# Substitutions in a minibinder against a Slackia helix-turn-helix protein

The target was a DNA-binding helix-turn-helix protein from Slackia.

Target sequence: MGYDMQAIARRMKGLRTERGLDQATLSRISGVSLNLIQQYETGQSAMRLDTAASLAEALGCSIDALLCRG

Starting binder sequence: SEEEEDLAVALAIPDPDEGMLYLLDRARAHALERGLSKKEAIAVLDEASDQYGKPGDLKKFHRIAMRLVKERAREKAARR

Predicted structure:
């Protein structure tokens, strides 16, 4: 089970929308730029660990859940 | 028009990330004003983001987002 940018994009989008957050709000809560969030949700960039931690905290999930690791 | 003014404001913002945030906020407001729920507005904005494809093209995003907002609001108003 390696890093799958498309699976992570789908997971991130699902987690965000389930919590009633648009991309702008997630950007503000997490401190991650909107440009990066859009790239992650379209599968265009790999997520750094510090960025993944910030997003997981904002989404109220574990880093493993965000990265599709169990 | 209000749509043209929104784009002009966004383009005047030096940081393209902030300009895009402004346009996302404005598009959501337009969706809600036209009767879409918060959940529906989020879905429309996600669809616009998926379709516009190229980060930082505010004009293209704005065009797609506003078209989808109007289209989805019209579809909702037509349902019974």
């Amino acid at each position: 089970m390696g890093y799958d940018m498309q699976a992570i994009a789908r997971r991130m989008k699902g987690l965000r929308t389930e919590r009633g957050l648009d991309q702008a709000t997630l950007s503000r809560i997490s401190g991650v730029s909107l440009n990066l969030i859009q790239q992650y949700e379209t599968g265009q960039s790999a997520m750094r660990l510090d960025t993944a931690a910030s997003l997981a905290e904002a989404l109220g999930c574990s880093i493993d859940a965000l990265l599709c690791r169990g | 028009s209000e749509e043209e003014e929104d784009l002009a404001v966004a383009l005047a913002i030096p940081d393209p990330d902030e300009g895009m945030l402004y346009l996302l906020d404005r598009a959501r407001a337009h969706a809600l004003e036209r009767g879409l729920s918060k959940k529906e507005a989020i879905a429309v904005l996600d669809e616009a983001s998926d379709q516009y494809g190229k980060p930082g093209d505010l004009k293209k995003f704005h065009r797609i987002a506003m078209r989808l907002v109007k289209e989805r609001a019209r579809e909702k108003a037509a349902r019974r």

All structures and binding effects described here, however plausible, were computed rather than measured.

1. D46->Q + S49->A + D50->H altered helix 3 of the starting binder, the first baseline. D46 and D50 had formed salt bridges with target R16 and K13, respectively, and S49 a hydrogen bond with target Q23. Predicted affinity fell sharply. The binder could not be placed reliably, probably because it had lost both negative charges and the serine hydroxyl.

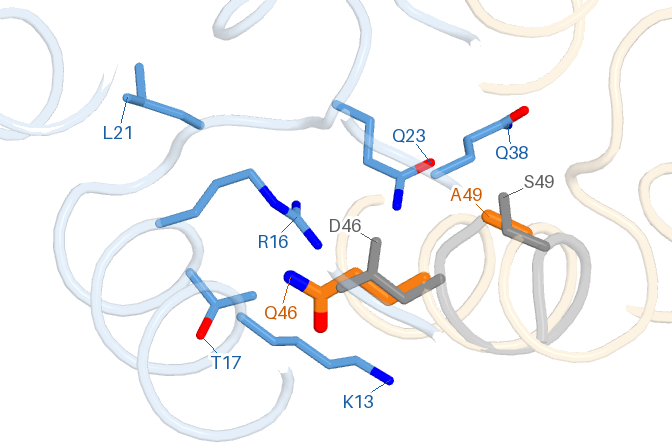
D46->Q and S49->A overlaid on the baseline pose (old side chains gray, new orange), with target residues including K13, R16 and Q23 in blue. Here and below, any dashes link polar atoms that lie close in one sampled model; a bond that most other predictions lack is treated as absent in the text.

2. L24->F replaced a helix 2 leucine that lay against target A24 and L34. This design was predicted to bind much more tightly and became the baseline. The phenylalanine contacted target D22, Q23 and A24, suggesting that its larger, flat ring covered surface beyond the reach of leucine.

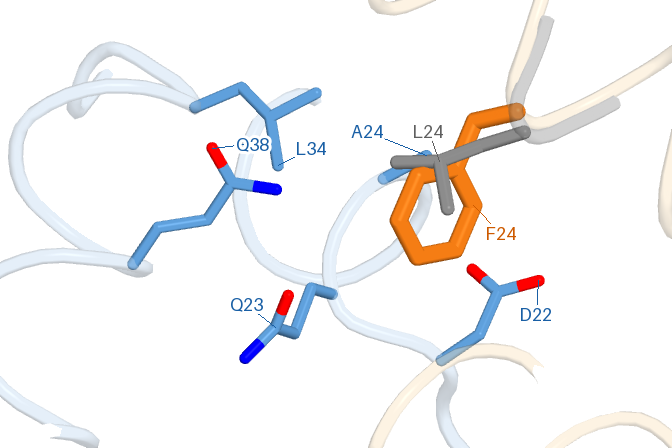
L24->F with target D22, Q23, A24 and L34.

3. D17->E + L21->N + D25->E changed helix 2. D17 had touched target S33 and L34 and hydrogen-bonded to the backbone of L34 and N35. Binder L21 had rested on target A24 and L34, and binder D25 had paired with target R28. Computed binding went down. E17 kept the aspartate's interactions, but N21 only grazed its partners and E25 held no lasting contact. Poorer nonpolar packing and the missing salt bridge were both plausible causes.

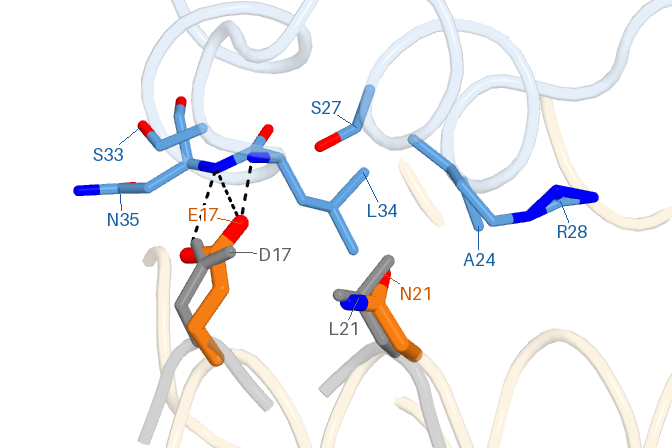
D17->E and L21->N with target A24, S33, L34 and N35.

4. A43->E added an acid to helix 3 where alanine had made no consistent contact with the target. Predicted affinity was essentially unchanged, and the baseline was kept. The glutamate also found no partner, which probably explained the tolerance.

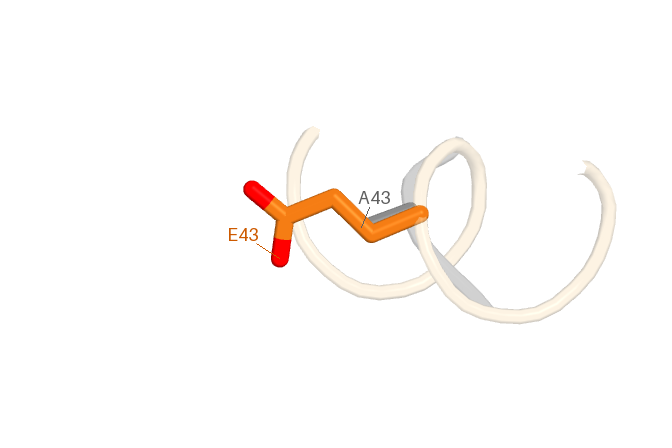
A43->E, with no target residue near enough to be drawn.

5. In D15->N + Y52->Q + R72->E, only Y52, on helix 3, had been in steady contact with the target, lying against its Q38. Predicted affinity rose, and all three substitutions joined F24 in the baseline. Q52 hydrogen-bonded to target Q38, which also gained a contact with binder P55. Pairing of the two amides may have helped, although indirect effects of the charge changes at 15 and 72 could not be excluded.

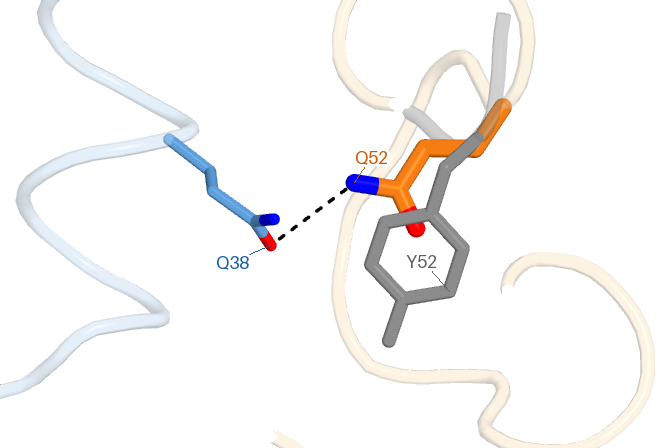
Y52->Q with target Q38.

6. L21->R + I42->R + P55->Y replaced three nonpolar residues. L21 had contacted target A24 and L34; I42, on helix 3, target G20, L21 and D22; and P55, in a loop, target Q38 and Q39. Computed binding went down steeply, and no dependable complex emerged. Long, charged arginines probably suited these packing sites poorly, though the bulky tyrosine may also have interfered.

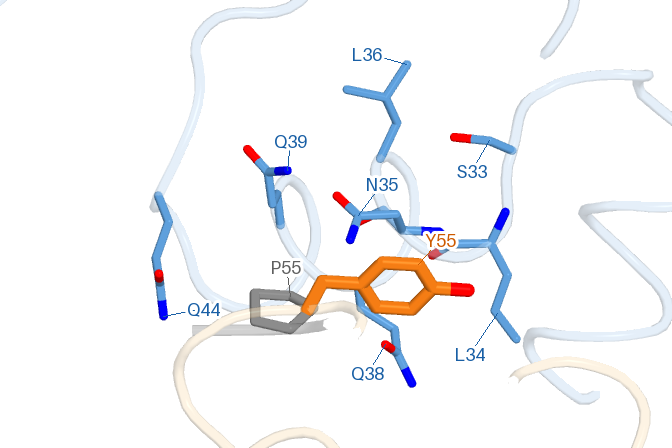
P55->Y overlaid on the baseline pose, near target N35, Q38, Q39 and Q44.

7. R28->Q neutralized the binder's helix 2 arginine, which had formed a salt bridge with target D22. The design was predicted to bind more weakly. Glutamine only brushed D22, suggesting that this acid was better served by a long, positively charged partner.

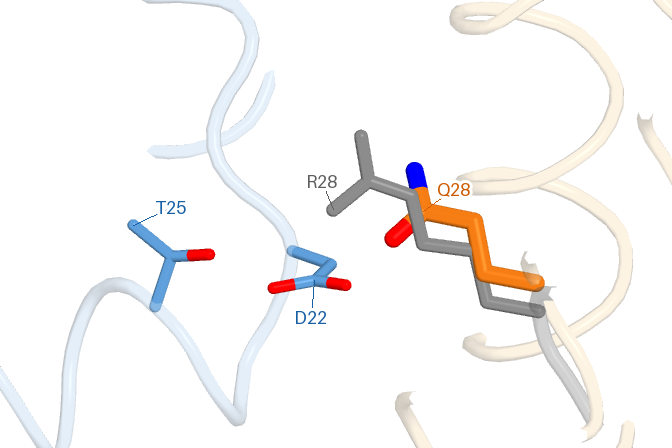
Binder R28->Q with target D22 and T25.

8. P55->Q exchanged the loop proline that sat against target Q38 and Q39. Predicted affinity fell. The glutamine made only glancing contacts with target N35, Q39 and Q44. The compact proline ring probably fitted better and may also have stiffened the loop.

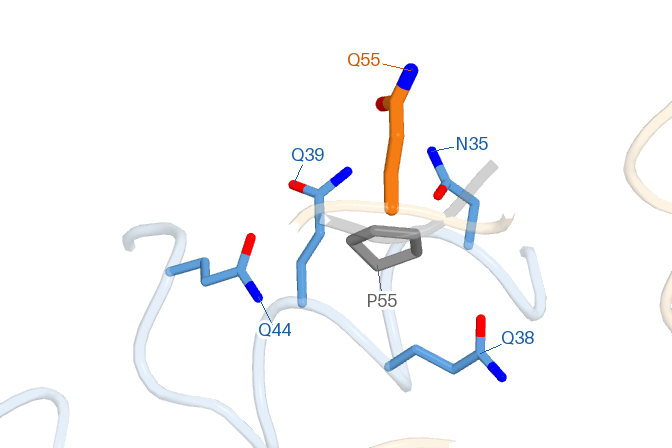
P55->Q with target N35, Q38, Q39 and Q44.

9. D17->Y + L21->M + G53->P altered two helix 2 residues contacting target L34 and a loop glycine whose backbone hydrogen-bonded to target Q44. The result was a large fall in predicted affinity. Y17 bonded to target S27 instead of the backbone of L34 and N35, binder M21 lay against target A24, S27 and R28, and P53 had no stable partner. The salt bridge from binder D50 to target K13 and the contact of P55 with target Q39 also disappeared, suggesting a wider disturbance of the interface.

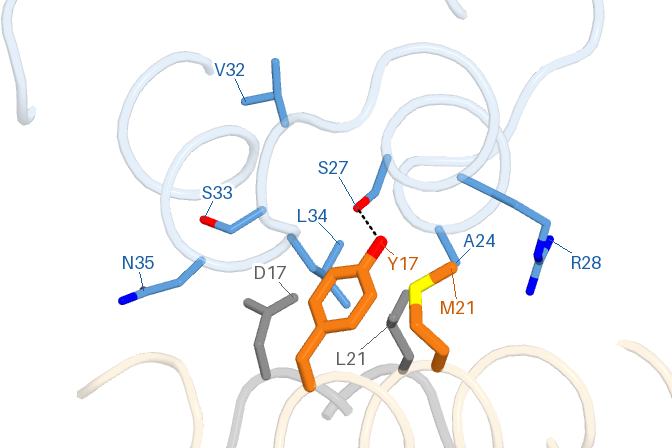
L21->M and D17->Y with target A24, S27, R28, L34 and N35.

10. L21->Q + D50->K + F61->A replaced the leucine on target A24 and L34, the acid paired with target K13, and a helix 4 phenylalanine that skimmed target Q38. The design was predicted to bind far more weakly. Its position on the target was uncertain. Repulsion between K50 and target K13 was one possible cause, and lost nonpolar bulk at binder positions 21 and 61 another.

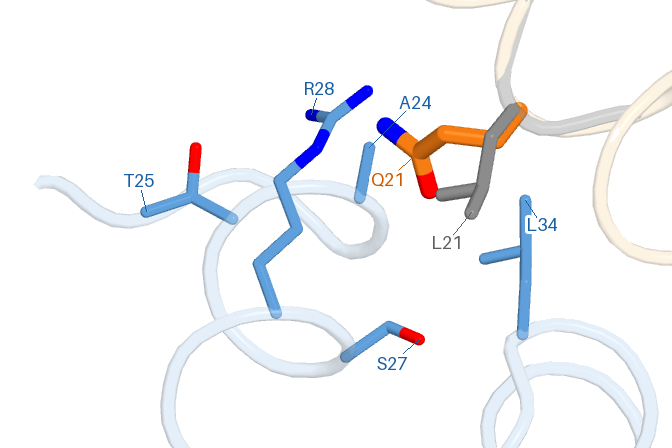
L21->Q overlaid on the baseline pose, near target A24, R28 and L34.

11. D17->T + S49->Q + G56->H changed the hydrogen-bond partners of the target's backbone and of its Q23, along with a loop glycine lightly touching target N35. Computed binding dropped markedly, leaving no reliable bound structure. Threonine lacked the aspartate's charge and glutamine was longer than serine, so either could have broken those bonds; histidine might also have strained the loop.

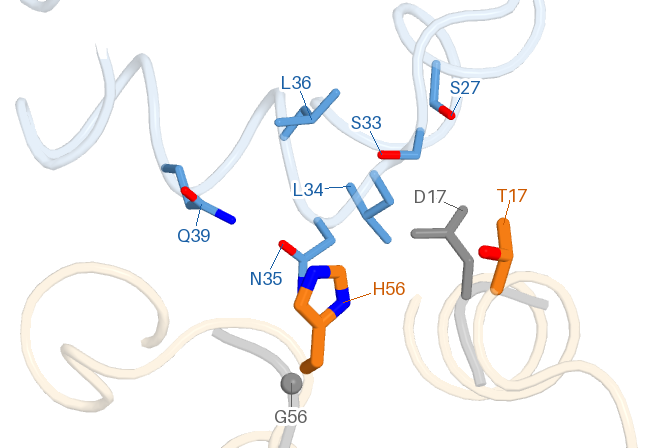
D17->T and G56->H overlaid on the baseline pose, near target S33, L34, N35 and Q39.

12. K54->N replaced a loop lysine in marginal contact with target Q44. Computed binding stayed about level, and the substitution was not carried forward. Asparagine touched Q44 just as lightly, suggesting that this side chain mattered little. Elsewhere, binder L21 gained a contact with target R28, while F24 lost one with target D22.

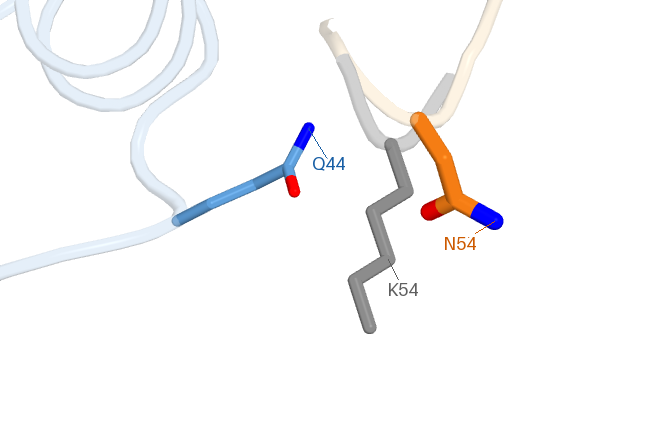
K54->N with target Q44.

13. L21->N + F24->T + F61->L changed both helix 2 residues covering target A24, as well as the phenylalanine near target Q38. F24 had also spanned target D22, Q23 and L34. Predicted affinity fell greatly. T24 reached only target A24, N21 only target L34, and L61 still grazed target Q38. The shrunken nonpolar patch was a likely cause, consistent with design 2, although the three effects could not be separated.

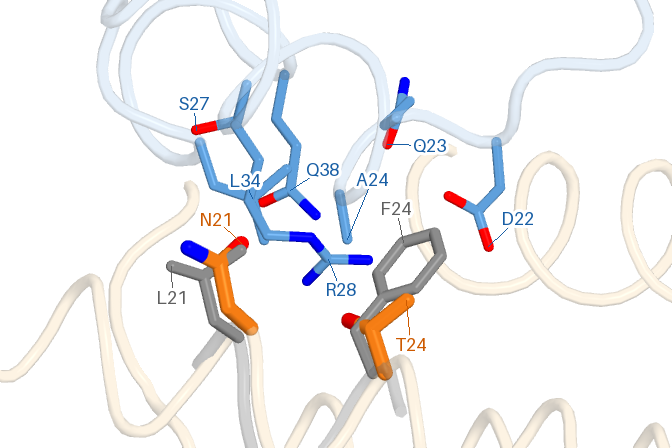
F24->T and L21->N with target D22, Q23, A24 and L34.

14. D17->Q + P55->T + F61->Y replaced the aspartate bonded to the target backbone, the proline on target Q38 and Q39, and the ring beside Q38. Much weaker binding was predicted. Without a trustworthy complex, new contacts could not be assigned, but loss of the carboxylate or the proline ring may have contributed.

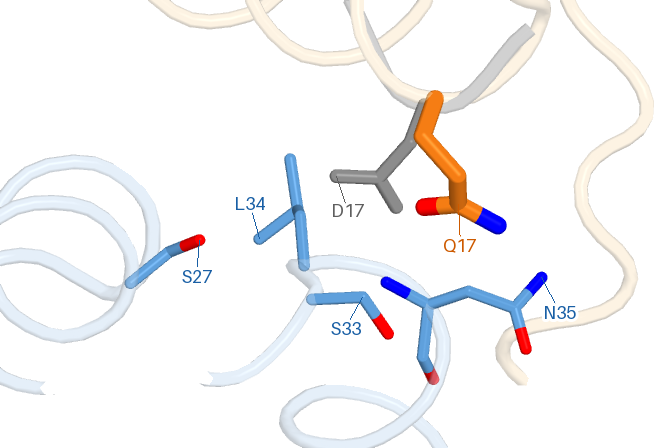
D17->Q overlaid on the baseline pose, near target S33, L34 and N35.

15. D17->S + D46->S + S49->N altered residues that had engaged, respectively, the target's backbone at L34 and N35, its R16 and its Q23. Computed binding went far down, and the binder found no well-defined position. The short, neutral serines probably could not replace the two acids, and asparagine may have fitted poorly beside target Q23.

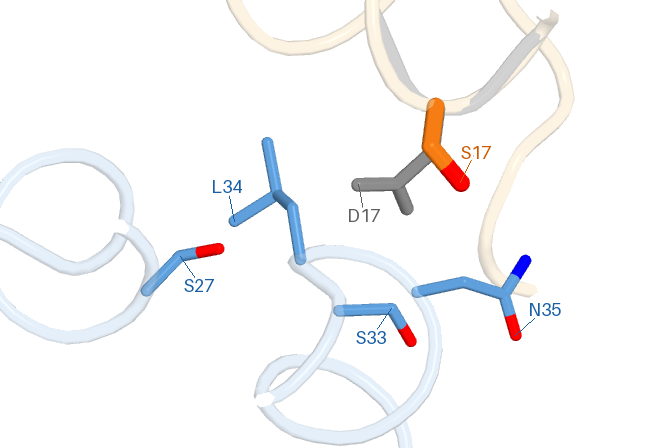
D17->S overlaid on the baseline pose, near target S33, L34 and N35.

16. F61->Y added a hydroxyl to the helix 4 ring that just reached target Q38. Predicted affinity fell. Tyrosine made the same faint contact, so the contacts did not explain the result.

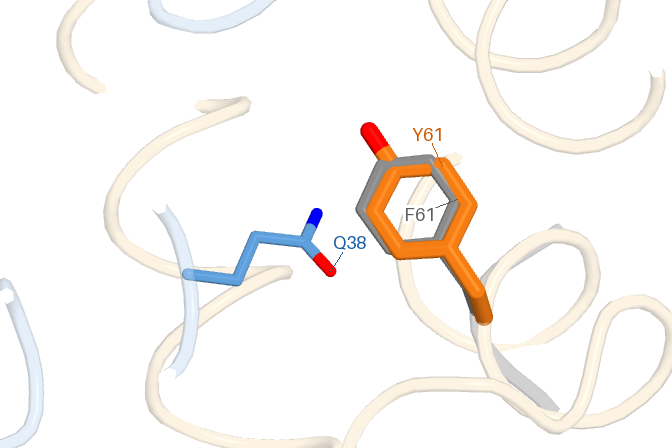
F61->Y with target Q38.

The best design overall was design 5, carrying D15->N + L24->F + Y52->Q + R72->E. It was predicted to bind much more tightly than the starting binder, and its interface was modelled with confidence.

Final binder sequence: SEEEEDLAVALAIPNPDEGMLYLFDRARAHALERGLSKKEAIAVLDEASDQQGKPGDLKKFHRIAMRLVKEEAREKAARR

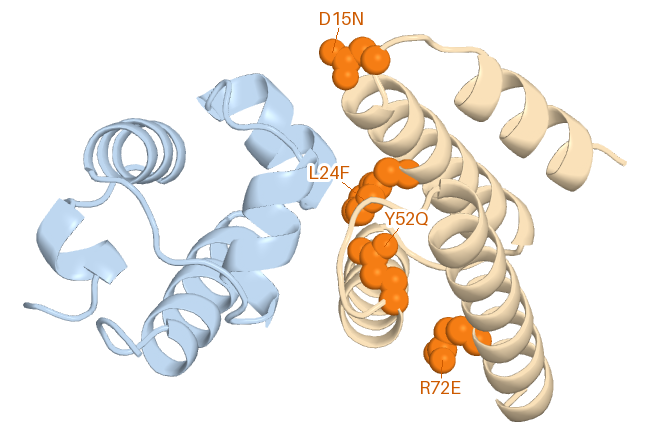
The final complex, with the target pale blue, the binder pale orange and the side chains that differ from the start as orange spheres.

On binder helix 2, the predictions favored a nonpolar patch of M20, L21 and F24 around target A24 and L34, with the aromatic ring at 24 giving the clearest single gain. Charged residues bordered this patch: D17 accepted hydrogen bonds from the target backbone, D25 paired with target R28, and binder R28 paired with target D22, where it outperformed glutamine.

On helix 3, the favored arrangement placed nonpolar I42 against the target's G20 to D22 loop, acids at 46 and 50 opposite target R16 and K13, a small hydroxyl at 49 beside target Q23, and an amide at 52 beside target Q38. In the following loop, G53 offered its backbone to target Q44, and P55 rested on target Q38 and Q39.

The predictions argued against polar residues at binder position 21, a small residue at 24, loss of the acids at 17, 46 and 50, and replacement of S49, although this evidence came from combined substitutions. Single substitutions disfavored glutamine at 28 or 55 and tyrosine at 61, whereas positions 43 and 54 tolerated the changes tried.